# Side-chain edits in a minibinder designed against shikimate kinase

The target is shikimate kinase from a Thermoleophilia bacterium.

Target sequence: MGWVVLTGYMGSGKSTLGPRLAERLGRPFLDSDAEIEAQAELDIPRIFATKGELWFRRTEERVIREIVGSEPAGVLSIGGGAMERDRTRDLLGRTAHVAWLKVDPQTLWGRVADSDRPLATSEGRFIRRYEERIPNYEAGSHVTIDADRPLDEVLTALVDWATAATAEA

Starting binder sequence: MSKEEEFEEFMKVFEKFLEDPKNPKVRKKAKRLYNRISKNLSKYSPEIQKKMEQIADLLALIFR

Predicted starting complex, target first:
Amino acid sequence: MGWVVLTGYMGSGKSTLGPRLAERLGRPFLDSDAEIEAQAELDIPRIFATKGELWFRRTEERVIREIVGSEPAGVLSIGGGAMERDRTRDLLGRTAHVAWLKVDPQTLWGRVADSDRPLATSEGRFIRRYEERIPNYEAGSHVTIDADRPLDEVLTALVDWATAATAEA
Amino acid sequence: MSKEEEFEEFMKVFEKFLEDPKNPKVRKKAKRLYNRISKNLSKYSPEIQKKMEQIADLLALIFR
């Protein structure tokens, strides 16, 4: 049995679906960003501003490695950029069960554009960045879950997949 | 207000956002100022454009 890892772009629903999947499996839930903040004793915006992106990405890989090597195994949600690092993808492919929460880029944009987030981008740049990430989400994931559906349907699909994947031992 | 003054006002609000990123008043003001500058980004100096791109990368990380 191993960790179940959720990946996906901004707006894909990882932070909502992760805790609910963990609850349905009766397993712990961790968020890699929360663990990074706890270890650094800083919020992620401050970490990036004071320590830089390279430090963050190295720490993100280390934290993910520590989590997926630990017991008892549970559900881990990782940041939308975590799969950009080859070492993180390779680690997760060997040690975990990874699901990509796939959503159409226009749907993702709609979810984030009307939020109170001070978004960094136009629709075009948002979609372009997502498209650039898709190959790594595909390469790093054992399953692709259509997350353009109602939350309960997505959760049911995740539970069904995760139950089968973690029973194989 | 000059383009440089607009950017300086935004940077003050953005620093407050970095310190308290869940404060709804700060988030709303940061969003408003960010969007104003971004809509007209080509009208700002190359230095400001580069800084706004760096901020864009940070915001994408924050809102995963």

All structures and changes in binding described here come from computation, not from measurement.

## Step 1. Positions 27, 34 and 63

With methionine in place of Arg27, leucine in place of Tyr34 and tyrosine in place of Phe63, predicted affinity increases. On binder helix 2, Met27 gives up a salt bridge to target Asp116 but lies against both Asp116 and Arg117, while Leu34 meets Pro118 instead of Leu119 and Ala120. On helix 3, Tyr63 keeps the ring's contacts with target Met10, Arg117 and Pro118 and adds Leu119. A closer fit around this target loop may explain the gain, though no single edit can be credited. The variant becomes the running best.

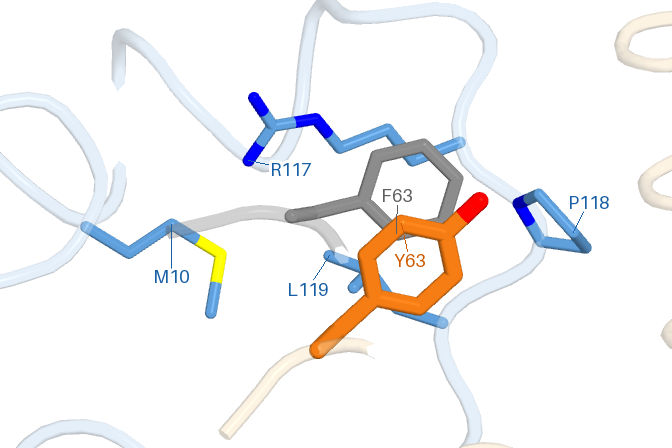
Tyrosine (orange, new) in place of Phe63 (gray, old), with target Met10, Arg117, Pro118 and Leu119 (blue). Only one of the repeated predictions is pictured each time, with dashes for its possible hydrogen bonds; the description keeps to bonds found in a majority of the models.

## Step 2. Positions 15 and 63

Lysine in place of Glu15, together with phenylalanine in place of Tyr63, makes a far poorer predicted binder. The model no longer places it reliably on the target. Glu15, on helix 1, had no consistent target contact, whereas Tyr63 lay against target Met10 and Arg117 to Leu119. Either the charge reversal or the missing hydroxyl could contribute, and both edits are dropped.

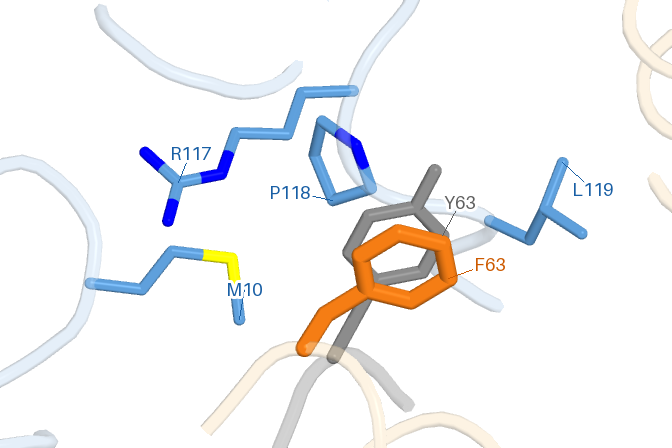
Phenylalanine in place of Tyr63, with target Met10, Arg117, Pro118 and Leu119.

## Step 3. Position 61

Alanine in place of Leu61 leaves predicted affinity about the same. The small helix 3 side chain still touches target Phe48 but no longer reaches Glu53, suggesting that leucine's extra length contributes little. The running best keeps Leu61.

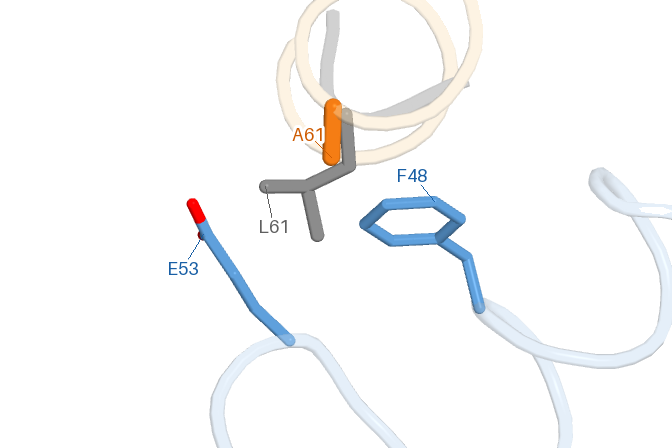
Alanine in place of Leu61, with target Phe48 and Glu53.

## Step 4. Positions 19 and 30

With histidine in place of Glu19 and leucine in place of Ala30, the design is about as likely to bind, by the model. His19 rests against target Arg46, which the glutamate only grazed, and Leu30 meets target Pro118 as alanine did. Elsewhere, binder Met27 loses target Arg117, and other contacts shift in both directions. The added bulk brings no evident net benefit, and neither edit is kept.

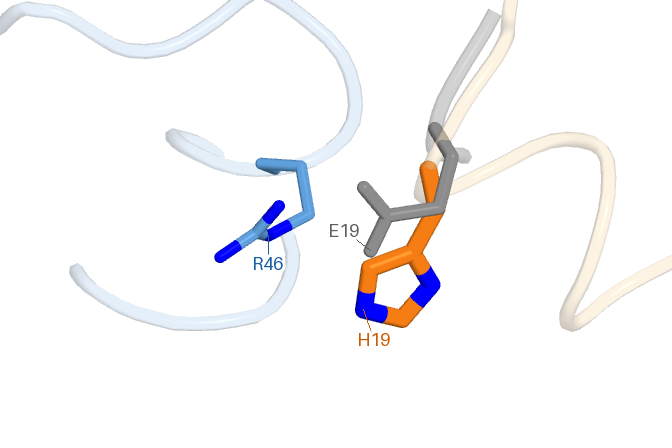
Histidine in place of Glu19, with target Arg46.

## Step 5. Positions 18, 19 and 31

Predicted affinity decreases sharply with valine in place of Leu18, serine in place of Glu19 and leucine in place of Lys31. No dependable bound structure emerges. Leu18 had covered target Pro45, and Glu19 was marginal. Lys31 had run along target Asp116 to Pro118 and hydrogen-bonded to the backbone of Ala113 and Ser115. A leucine side chain cannot make those bonds, a plausible but unisolated cause. The edits are discarded.

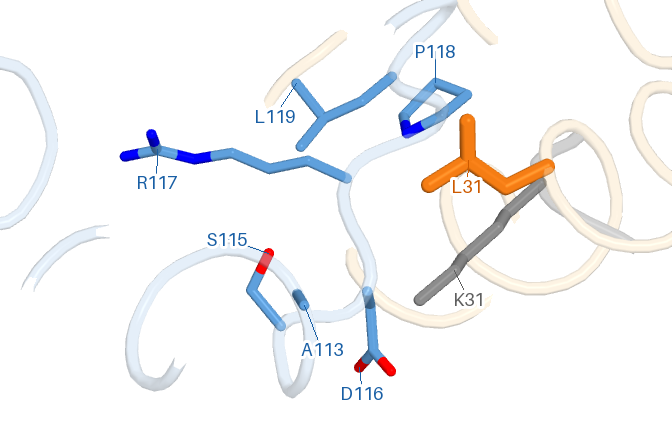
Leucine in place of Lys31, laid onto the earlier design's pose, with target Ala113 and Ser115 to Leu119.

## Step 6. Position 34

Arginine in place of Leu34 gives a poorer predicted binder. Leucine sat against target Pro118, whereas arginine only brushes Leu119 and Ala120. Binder Phe17 and Ala30 also lose Pro118, and Lys31 loses its hydrogen bond to target Ala113. A long, charged side chain appears to unsettle the fit around this nonpolar stretch of loop, so Leu34 stays.

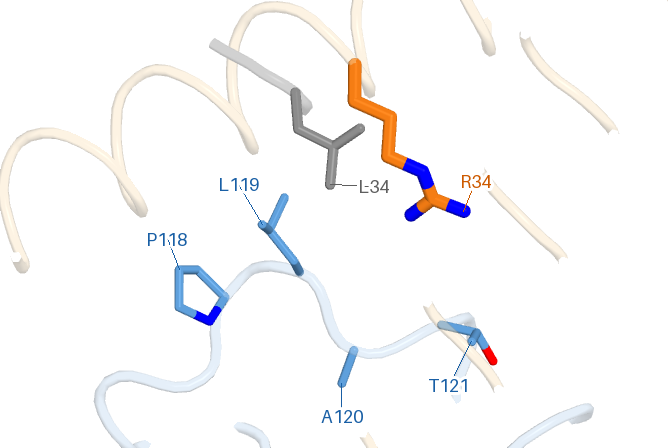
Arginine in place of Leu34, with target Pro118, Leu119, Ala120 and Thr121.

## Step 7. Position 28

Serine in place of Lys28 has little effect on predicted affinity. The helix 2 lysine lay against target Asp116, which the shorter serine scarcely reaches. That contact seems dispensable in this design, and the running best is unchanged.

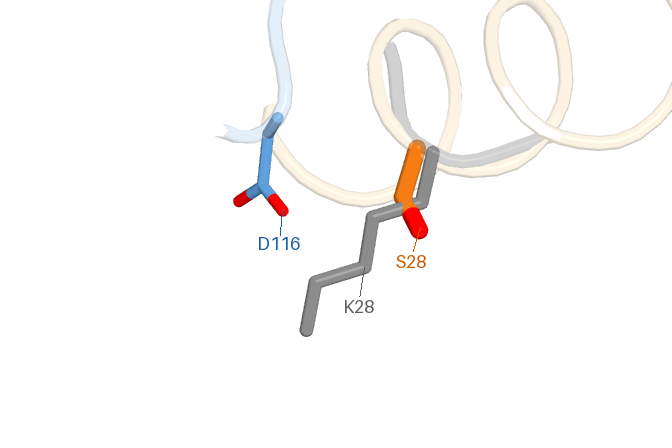
Serine in place of Lys28, with target Asp116.

## Step 8. Positions 17, 21 and 34

A variant with methionine in place of Phe17, arginine in place of Pro21 and arginine in place of Leu34 is much less likely to bind, by the model. Its position on the target is uncertain. Phe17 had spanned target Pro45 and Pro118, and Pro21, in the loop after helix 1, had met Asp43 and Pro45. Arg34 was already unfavorable alone, and replacing these rigid rings with flexible chains may add to the cost. None of the edits is retained.

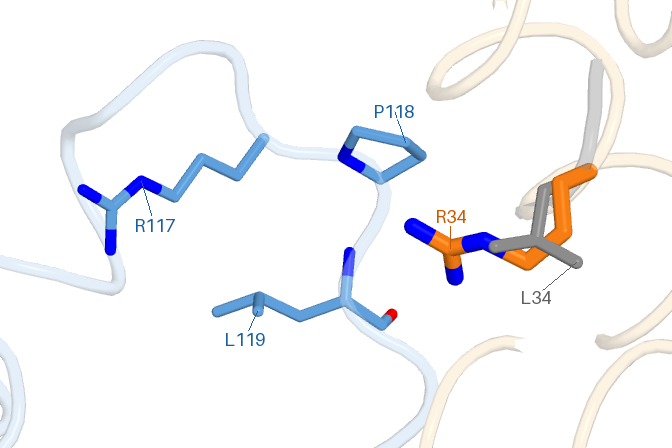
Arginine in place of Leu34, laid onto the earlier design's pose, with target Arg117, Pro118 and Leu119.

## Step 9. Position 64

Leucine in place of Arg64 increases predicted affinity. The binder's C-terminal arginine formed a salt bridge with target Asp33 and touched Phe48 and Phe56, but lay close to the like charge of target Arg57. Leucine settles elsewhere, among target Tyr9, Met10, Leu119, Phe126 and Arg129, with a backbone hydrogen bond to Arg133. Binder Lys22 also gains a salt bridge to target Asp43. Nonpolar burial and relief from repulsion probably outweigh the lost Asp33 pairing. This is the new running best.

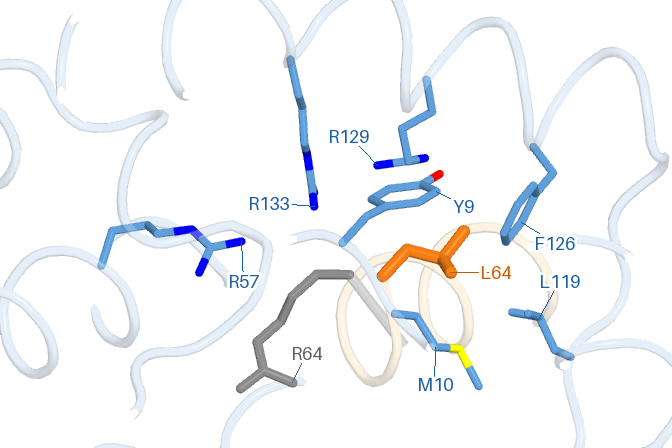
Leucine in place of Arg64, with target Tyr9, Met10, Arg57, Leu119, Phe126, Arg129 and Arg133.

## Step 10. Position 62

Tyrosine in place of Ile62 produces a large decrease in predicted affinity. From helix 3, isoleucine contacted target Pro45 and Phe48. Tyrosine keeps Pro45 but trades Phe48 for Ile44, and the salt bridge between binder Lys22 and target Asp43 disappears. The ring may be too large to seat against this target helix, and the edit is not carried forward.

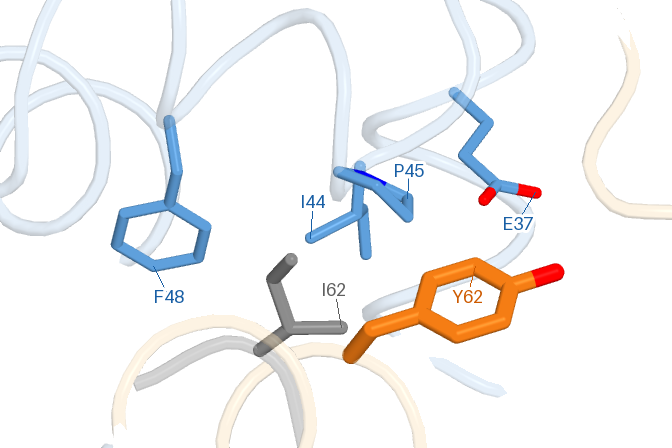
Tyrosine in place of Ile62, with target Glu37, Ile44, Pro45 and Phe48.

## Step 11. Positions 15, 62 and 64

With alanine in place of Glu15, leucine in place of Ile62 and valine in place of Leu64, the design is a much poorer predicted binder. The modelled complex is unreliable. In the running best, Glu15 now forms a salt bridge with target Arg46, which alanine cannot do. Leu62 changes the branching next to target Pro45 and Phe48, and Val64 offers less reach toward Tyr9 and Phe126. These effects cannot be separated, and all three edits are dropped.

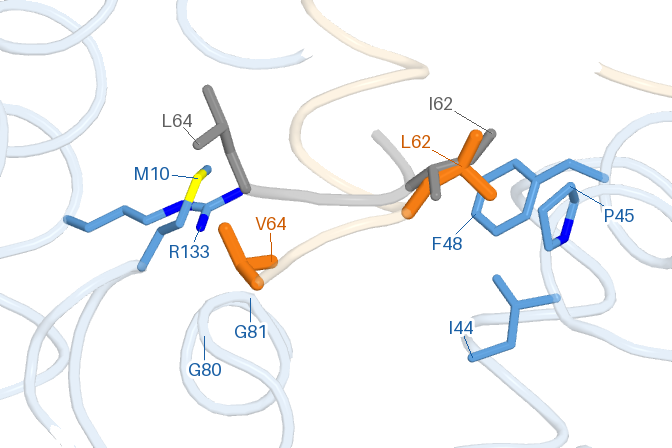
Valine in place of Leu64 and leucine in place of Ile62, with target Met10, Ile44, Pro45, Phe48, Gly80, Gly81 and Arg133.

## Step 12. Positions 19 and 22

Aspartate in place of Glu19, combined with leucine in place of Lys22, makes binding far less likely, by the model. No well-defined binding mode remains. Glu19 only skimmed target Asp43 and Arg46, but Lys22 formed salt bridges with Glu37 and Asp43. Removing a positive charge from beside these acidic residues is the likelier cause, although it is not tested alone. The running best stands.

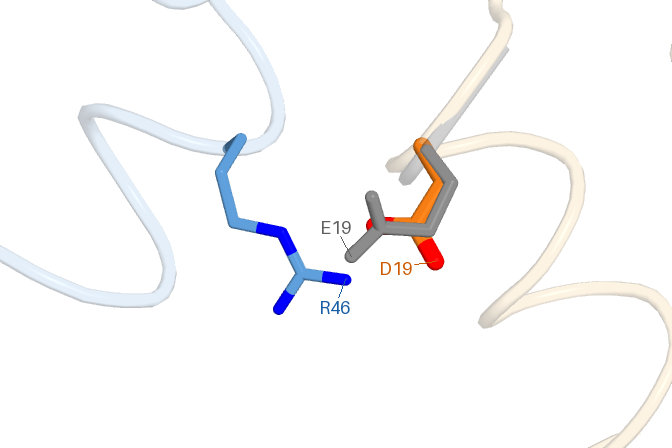
Aspartate in place of Glu19, laid onto the earlier design's pose, with target Arg46.

## Step 13. Position 64

With tryptophan in place of Leu64, predicted affinity decreases greatly. The indole keeps most of leucine's partners and the backbone bond persists, but target Leu119 gives way to Ala120 and Arg125. Binder Glu53 and Asp57 gain salt bridges to target Arg125, while binder Glu15 and Leu18 lose target Arg46. The larger ring may shift the binder, though the contacts do not fully explain so large a drop. Leu64 is retained.

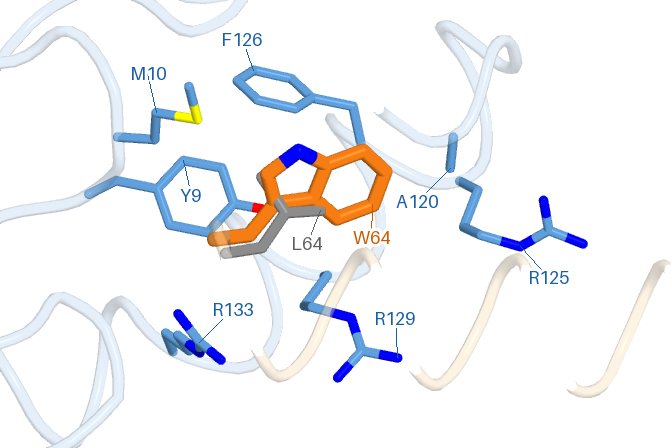
Tryptophan in place of Leu64, with target Tyr9, Met10, Ala120, Arg125, Phe126, Arg129 and Arg133.

## Step 14. Positions 28 and 62

Arginine in place of Lys28, with valine in place of Ile62, yields a better predicted binder. Arg28 lies against target Asp116, which the lysine by now only grazed. Val62 preserves the contacts with target Pro45 and Phe48 using a smaller side chain that is still beta-branched. Either the longer reach or the trimmed bulk could account for the gain, and both edits enter the running best.

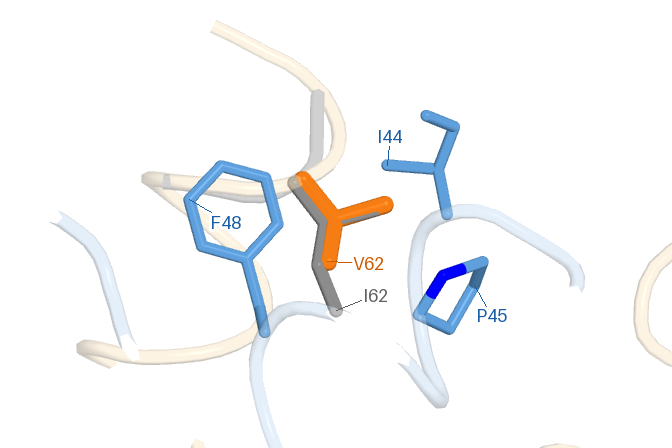
Valine in place of Ile62, with target Ile44, Pro45 and Phe48.

## Step 15. Positions 17, 18 and 19

Tyrosine in place of Phe17, histidine in place of Leu18 and tyrosine in place of Glu19 together cause a steep decrease in predicted affinity. The model cannot dock the variant with confidence. Phe17 had bridged target Pro45 and Pro118, Leu18 had covered Pro45, Arg46 and Ala49, and Glu19 was peripheral. Polar groups and added bulk may suit this largely nonpolar contact poorly. The edits are set aside.

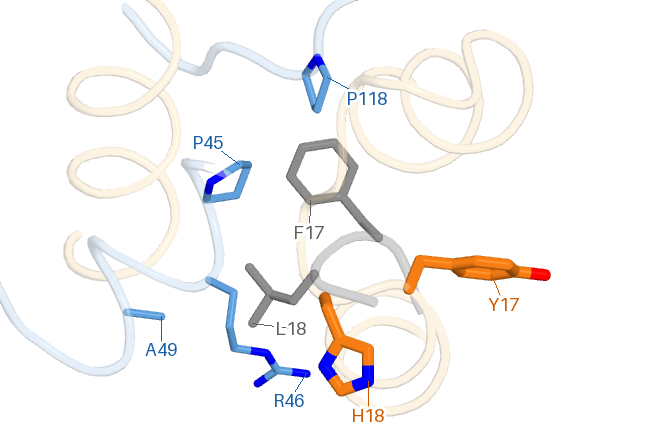
Histidine in place of Leu18 and tyrosine in place of Phe17, laid onto the earlier design's pose, with target Pro45, Arg46, Ala49 and Pro118.

## Step 16. Positions 18, 21 and 34

The design is far less likely to bind, by the model, with tyrosine in place of Leu18, histidine in place of Pro21 and valine in place of Leu34. Again, no trustworthy complex results. Larger rings at 18 and 21 could crowd the target around Pro45, while valine may fall short of the Pro118 to Ala120 stretch that Leu34 covered. No single cause is isolated, and the running best is kept.

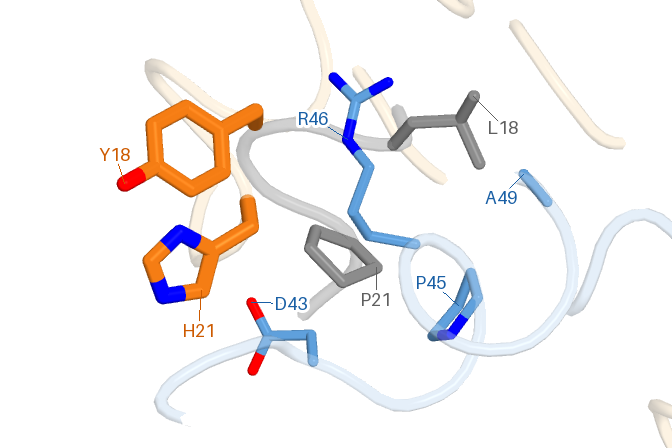
Tyrosine in place of Leu18 and histidine in place of Pro21, laid onto the earlier design's pose, with target Asp43, Pro45, Arg46 and Ala49.

## Step 17. Position 60

Glutamate in place of Ala60 leaves predicted affinity essentially unchanged. The helix 3 alanine hardly met target Leu119 and Arg129. Glutamate contacts Leu119, hydrogen-bonds to Thr121 and forms salt bridges with Arg125 and Arg129. The cost of stripping water from these charges may offset the new interactions, and the edit is not adopted.

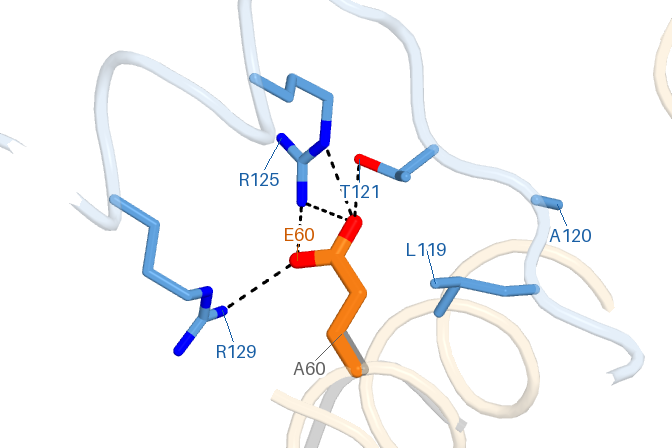
Glutamate in place of Ala60, with target Leu119, Ala120, Thr121, Arg125 and Arg129.

## The resulting design

The best design overall comes from step 14 and carries Met27, Arg28, Leu34, Val62, Tyr63 and Leu64. It is a far better predicted binder than the starting design, with a confidently modelled interface.

Final binder sequence: MSKEEEFEEFMKVFEKFLEDPKNPKVMRKAKRLLNRISKNLSKYSPEIQKKMEQIADLLALVYL

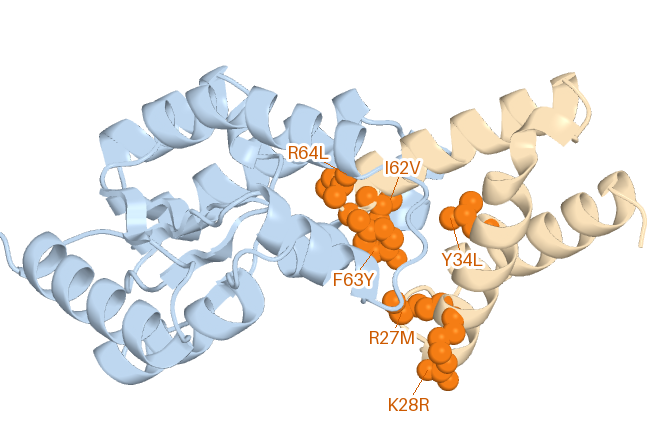
The whole final complex, with the target pale blue, the binder pale orange and side chains that differ from the start shown as orange spheres.

## What the target wants from a binder

The predictions favor close nonpolar coverage of the target loop from Asp116 to Ala120, supplied by binder Phe17, Met27, Ala30, Leu34, Leu59 and Tyr63. Here leucine is preferred to arginine at position 34. At the target helix bearing Pro45 and Phe48, the favored design presents Leu18, Pro21, Leu58 and a compact, branched side chain at 62. At the binder's C terminus, leucine suits the patch formed by target Tyr9, Met10, Leu119 and Phe126 better than arginine or tryptophan does.

The predictions also favor keeping the binder's polar partners: Lys31 for the target loop's backbone, Lys22 for Glu37 and Asp43, and Glu15 for Arg46. This evidence is less direct, because each is changed only alongside other edits, as are Phe17, Leu18 and Pro21. Shortening binder residue 28 or 61 is tolerated in the designs where it is tried.

The predictions argue against large aromatic rings at 62 and 64, a positive charge at 34 or 64, and counting on extra salt bridges, which bring no gain at position 60.